# Reshaping a helical minibinder for a competence-damage inducible protein

The starting design is a 91-residue minibinder whose two helices lie against the competence-damage inducible protein of Acholeplasma hippikon. Every structure and binding verdict here comes from computation, not experiment.

Target: MKHLLAKLIEKNEKIAFAESITGGALSSQFIKNKNASKALDVSYIVYSNEKKIEVLGVDEKLIEKYTVVSEEVAYDMAKKLQMLTKVDLAVSTTGYASGNYELVCFVGIMYKSEIKVYKIVLDRKKSRIKNINFLTKEISKLLNQTIA

Starting design: NNKARIAELKAEIARLLRQLDELQRKHYEIMRKTKSLQKQGKEKEAKKFAEKALDKQQRQWDKVDDKLDRAQDELEEAEDDDDDDDDDDDD

The binder's first helix runs from target Y47 past I45 to I31, while its second returns past target K32 and a glycine-rich loop to R128. Each design below mutates the parent sequence, meaning the best so far. Residues belong to the binder unless marked as the target's.

1. Is complex formation favoured or disfavoured by E43Q/D73S? Prediction: favoured. Both mutations remove a negative charge from the second helix. Q43 keeps the glutamate's contacts with target K34 and the N35 backbone, adding a hydrogen bond to the N35 side chain. D73 only grazed target G99, whereas the smaller S73 nestles against target N100 and Y101 with backbone hydrogen bonds. Either could explain the gain, and both carry forward.

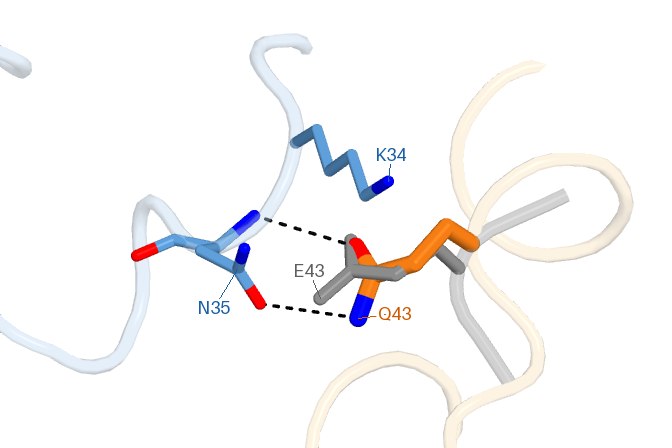
E43Q beside target K34 and N35, with the old side chain gray, the new one orange and target residues blue. These views use one predicted model apiece and draw its polar contacts as dashes; a bond that most other predictions lack is treated as absent in the text.

2. Which binds more tightly, L17I/K47R or the parent sequence? Prediction: they look equivalent. On the first helix, isoleucine loosens leucine's contact with target Y47. On the second, arginine only brushes target K32, as lysine did. Neither is kept.

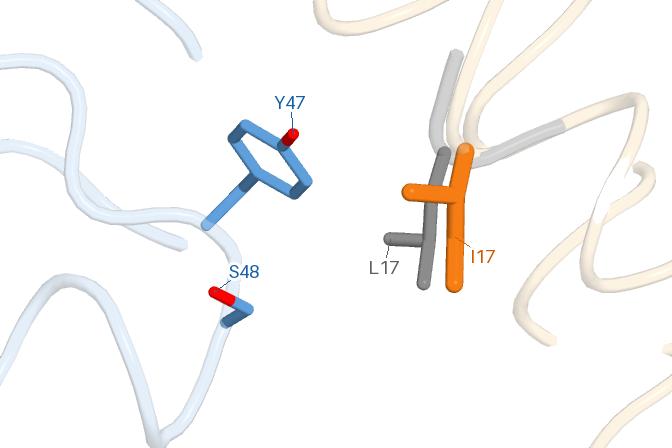
L17I near target Y47 and S48.

3. What does L17N/D65E do to target engagement? Prediction: probably much weaker engagement. No reliable bound arrangement emerges. L17 offered target Y47 a nonpolar surface, and D65, on the second helix, formed a salt bridge with target R128. A polar asparagine or an overlong acid could be responsible.

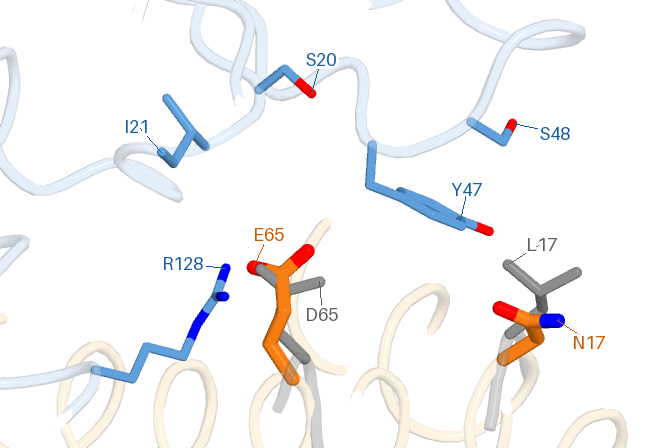
L17N and D65E with target I21, Y47 and R128.

4. Would D62N be a gain or a loss for binding? Prediction: a gain. This second-helix residue trades its salt bridge with target R128 for a hydrogen bond, still resting against target R128 and I129. With D65 and D69 nearby, a neutral amide may ease crowding among negative charges. N62 joins the parent sequence.

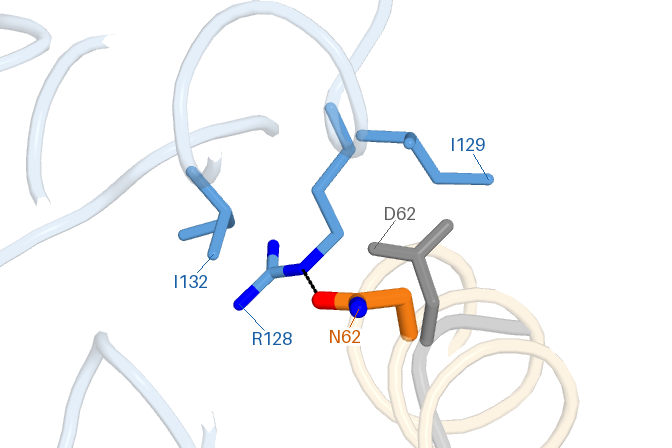
D62N with target R128, I129 and I132.

5. Does L17M/D69E favour or disfavour the complex? Prediction: it favours it. M17 retains contact with target Y47 and adds a backbone hydrogen bond there. On the second helix, E69 preserves aspartate's bonds to target R128 and S98, while its extra length reaches target Y96 and the backbone of A97 and S98. Their separate contributions are unknown, and both are kept.

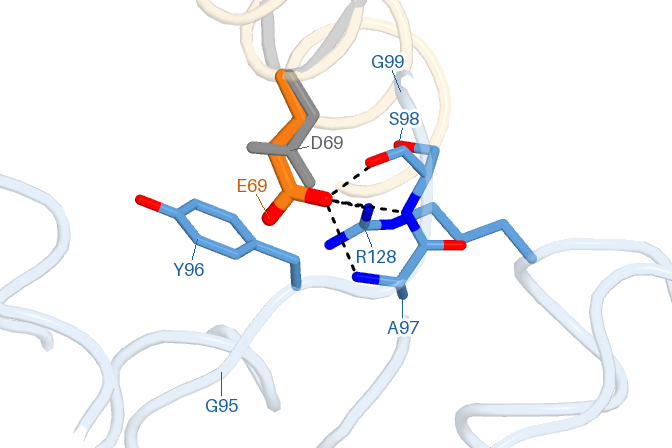
D69E with target Y96, A97, S98 and R128.

6. Which holds the target more tightly, H27F or the parent sequence? Prediction: neither. In the middle of the first helix, histidine hydrogen-bonds to target G24 and S28. Phenylalanine cannot, but it covers target G24, S27, S43 and I45, which may compensate. H27 stays.

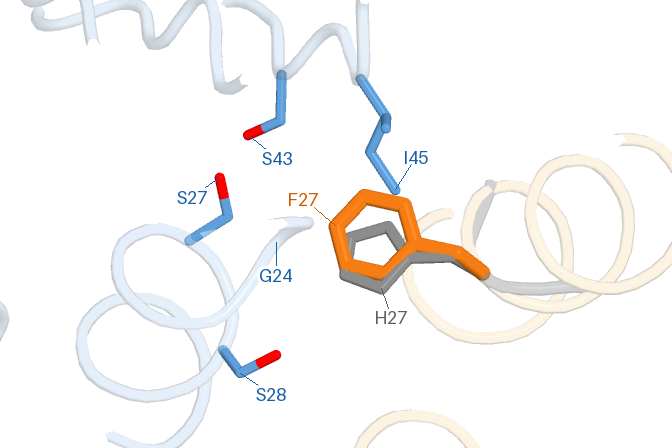
H27F among target G24, S27, S28, S43 and I45.

7. How does Q58L/D65F affect engagement? Prediction: probably no change. Both second-helix positions turn nonpolar. L58 gives up hydrogen bonds to the backbone of target G23 and A25 and leans on A25. F65 loses the salt bridge but lies against target R128 and Y47. Nonpolar contact may offset the lost bonds, and the parent sequence stands.

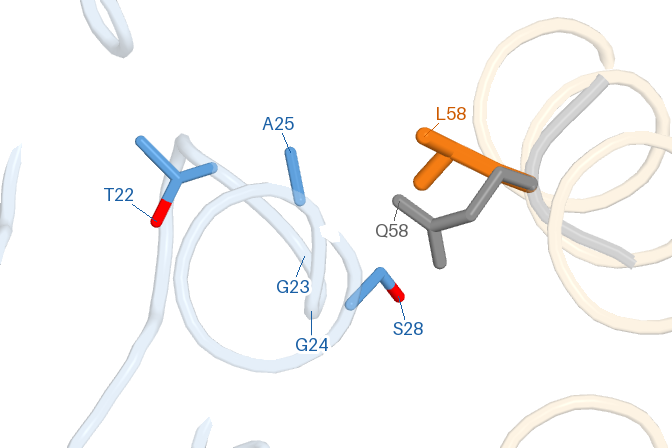
Q58L beside target G23, G24 and A25.

8. Is Q24D/W61F a gain or a loss? Prediction: a large loss. The model cannot place this binder with confidence. In the parent sequence, first-helix Q24 hydrogen-bonds to target K51 and the I45 backbone, while second-helix W61 covers target G23, I45 and Y47. Both replacements are smaller, and either might undermine this shared patch.

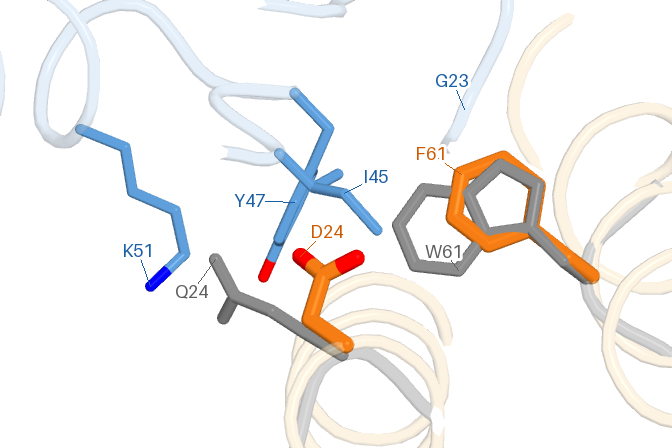
Q24D and W61F, overlaid on the earlier pose, with target G23, I45, Y47 and K51.

9. Is complex formation favoured or disfavoured by D21E/Q24D? Prediction: strongly disfavoured. Again the placement is unreliable. D21, on the first helix, had bonded to target Y47 and K51. Suspicion falls on the recurring Q24D, since aspartate lacks glutamine's hydrogen-bond donor and brings charge near target I45, but it is not tested alone.

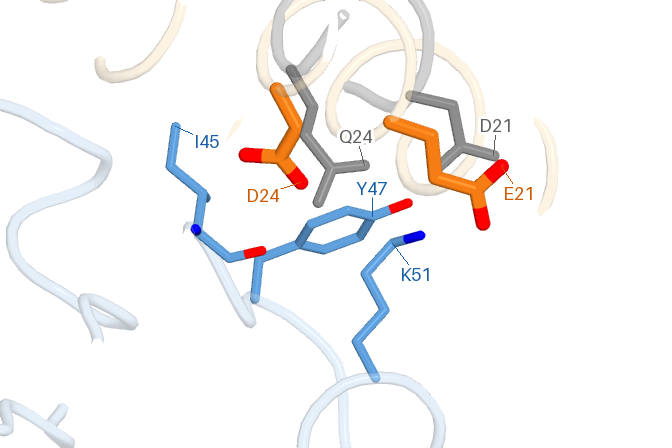
D21E and Q24D, overlaid on the earlier pose, with target I45, Y47 and K51.

10. Between Q58L/L68Y and the parent sequence, which binds more tightly? Prediction: they look alike. L58 again loses glutamine's hydrogen bonds, this time resting on target G24 and A25. Further along the second helix, tyrosine firms up a marginal contact with target Y47. Neither is adopted.

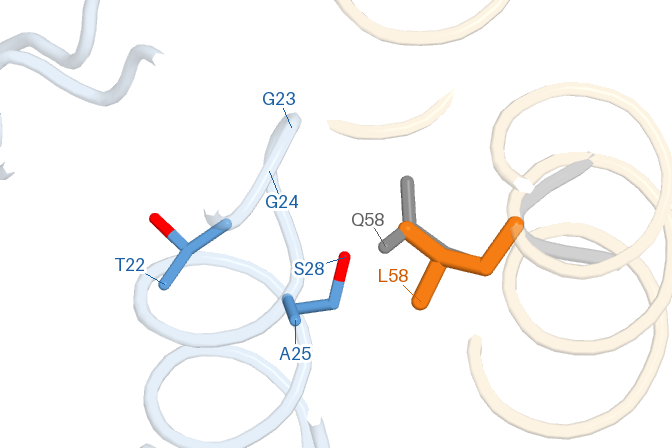
Q58L next to target G23, G24 and A25.

11. What follows for engagement from Q24F? Prediction: probably much weaker engagement. The ring touches target G23, I45 and Y47 but cannot make glutamine's hydrogen bonds. M17 and D21 also lose their hydrogen bonds to target Y47, and Q58 its bond to target G23, suggesting that the bulk displaces its neighbours.

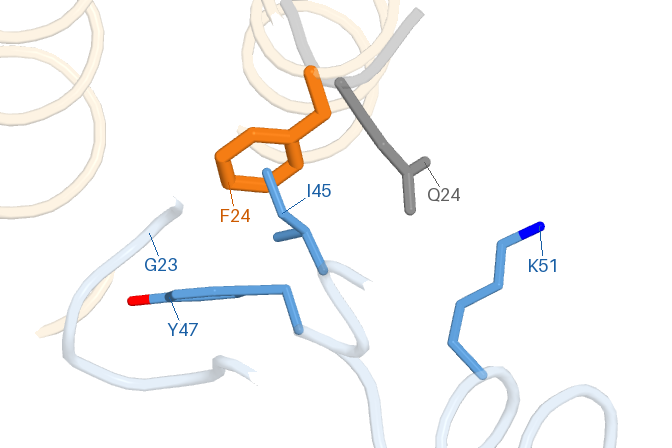
Q24F among target G23, I45, Y47 and K51.

12. Would H27T/Q43H bring a gain or a loss? Prediction: a large loss. Of histidine's contacts, T27 keeps only target I45. H43 still meets target K34 and N35 but loses the backbone hydrogen bond. Since phenylalanine is tolerated at 27, threonine may be too small, although H43 could share the blame.

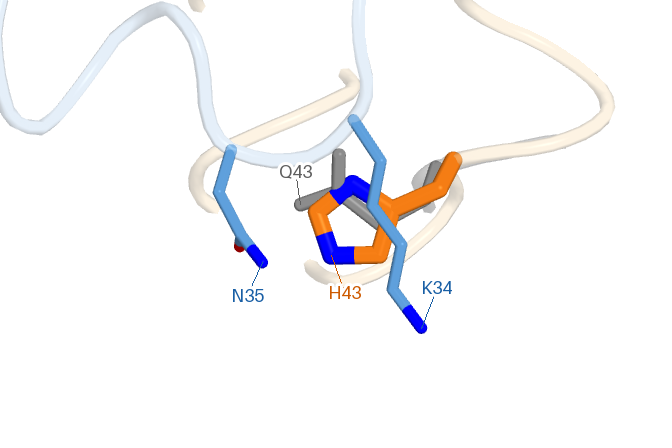
Q43H beside target K34 and N35.

13. Does D21R/E76K favour or disfavour the complex? Prediction: neither. R21 forfeits the salt bridge with target K51 and scarcely reaches target Y47. Late in the second helix, K76 abandons glutamate's hydrogen bond to target Y101. The contacts do not explain why these charge reversals are tolerated, and neither is kept.

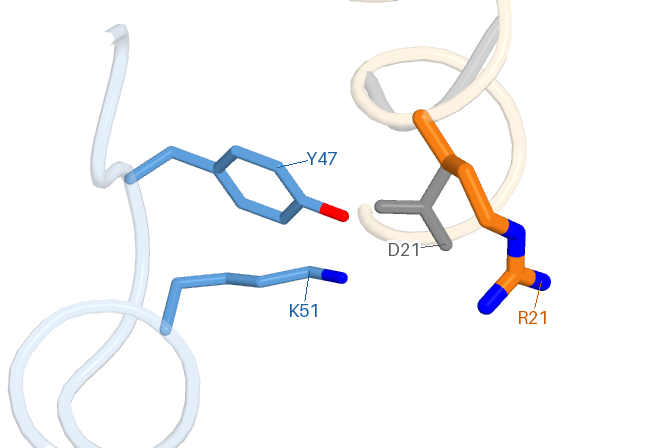
D21R near target Y47 and K51.

14. Which is the tighter binder, Q24N/L68E or the parent sequence? Prediction: they are comparable. N24 loses target K51 but preserves the hydrogen bond to the target's I45 backbone, while E68 gives up a faint contact with target Y47. A neutral amide at 24 may therefore matter more than its length. The parent sequence remains.

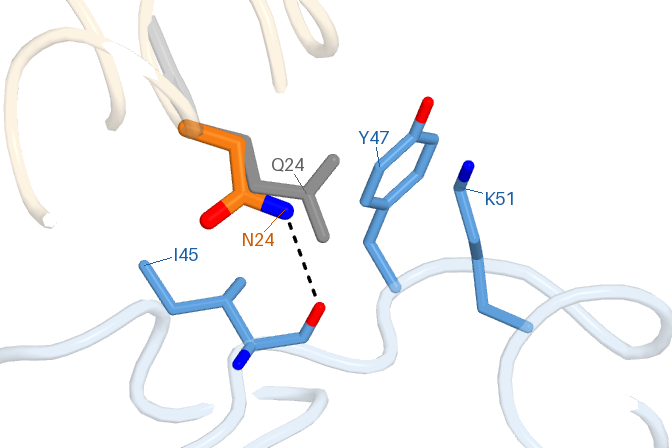
Q24N with target I45, Y47 and K51.

15. What does L68Y alone do to engagement? Prediction: probably nothing. Tyrosine sits against target Y47, which leucine only skimmed, but the extra contact brings no apparent benefit. L68 stays.

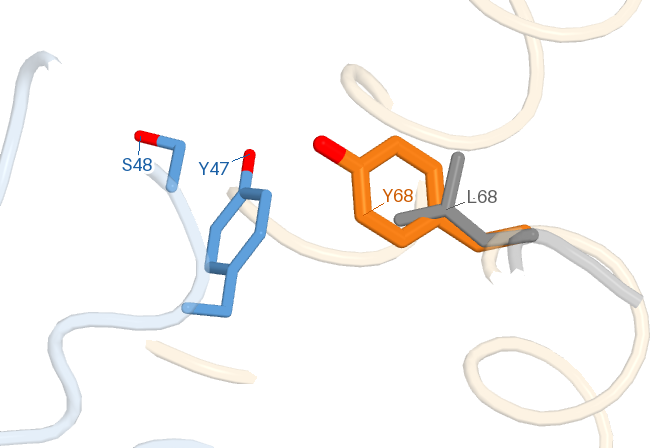
L68Y near target Y47 and S48.

16. Is L20D/E76V a gain or a loss for binding? Prediction: a large loss. No dependable complex is modelled. First-helix L20 had rested on the ring of target Y47, a poor partner for aspartate. Because E76 lost its bond to target Y101 harmlessly in design 13, L20D is the likelier cause.

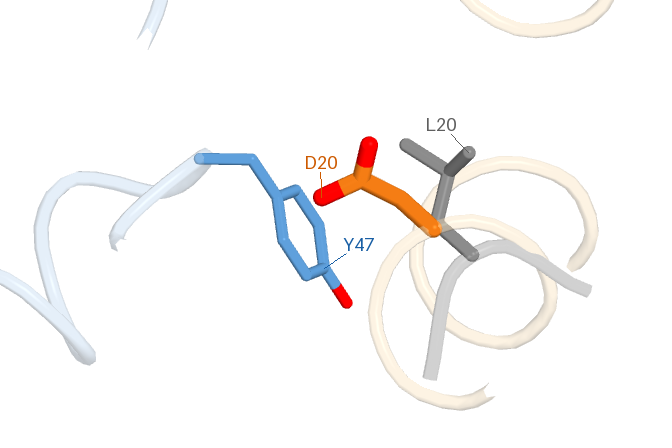
L20D, overlaid on the earlier pose, beside target Y47.

17. Is the complex favoured or disfavoured by L20W/Q72L? Prediction: strongly disfavoured. W20 spreads over target I45 and Y47, and second-helix L72 touches target Y47 where glutamine had grazed target Y101. Meanwhile, M17 and D21 lose their hydrogen bonds to target Y47. Crowding by tryptophan is plausible, though the pair is not separated.

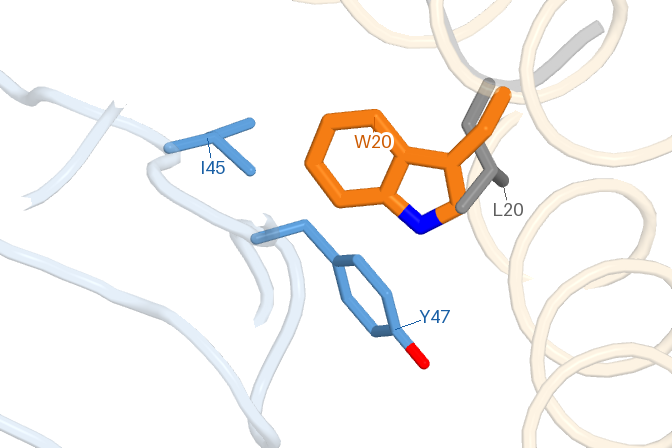
L20W against target I45 and Y47.

18. Which binds more tightly, D85A or the parent sequence? Prediction: neither. Position 85 lies in the acidic tail, where neither residue makes lasting contact with the target. The mutation is left behind.

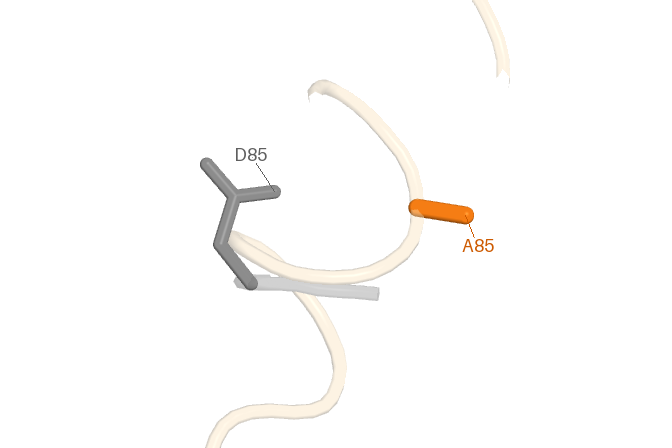
D85A, with the old binder overlaid on the new pose and no target residue close enough to draw.

19. How does A50V/Q58S change engagement? Prediction: probably weaker engagement. On the second helix, V50 makes fuller contact with target K32 than alanine did. S58 withdraws from target G23 through A25, and H27 loses its bonds to target G24 and S28. Leucine at 58 cost those same hydrogen bonds without a penalty, so serine may leave too much space empty, though V50 could contribute.

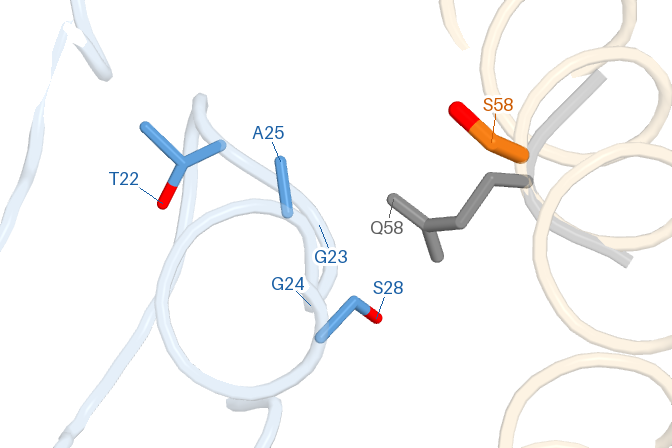
Q58S near target G23, G24 and A25.

The best overall is design 5, carrying L17M/E43Q/D62N/D69E/D73S. It has a confidently modelled interface and is predicted to bind far better than the starting design.

Final design: NNKARIAELKAEIARLMRQLDELQRKHYEIMRKTKSLQKQGKQKEAKKFAEKALDKQQRQWNKVDDKLERAQSELEEAEDDDDDDDDDDDD

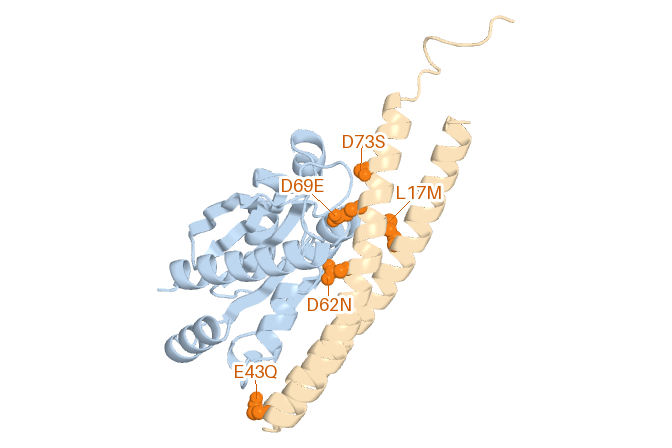
The final complex, with the target pale blue, the binder pale orange and the mutated side chains as orange spheres.

So what does this target want? Around target I45 and Y47, the predictions favour moderately sized nonpolar side chains at 17 and 20, a neutral amide at 24, and the tryptophan at 61. Near the target's glycine-rich loop, they favour a ring at 27 and a space-filling glutamine or leucine at 58. M31, K35 and Q38 anchor the first helix around target I31 and S37, though they remain untested.

Along the second helix, the predictions favour asparagine at 62 beside target R128. As parts of paired mutations, they also support glutamine at 43, glutamate at 69 and serine at 73, all reaching backbone groups in the target's loops.

The clearest thing to avoid is phenylalanine at 24. Paired mutations also warn against aspartate at 20 or 24, tryptophan at 20, small residues at 27 or 58, and the L17N/D65E combination. Extra contact alone, as at 68, does not ensure stronger predicted binding.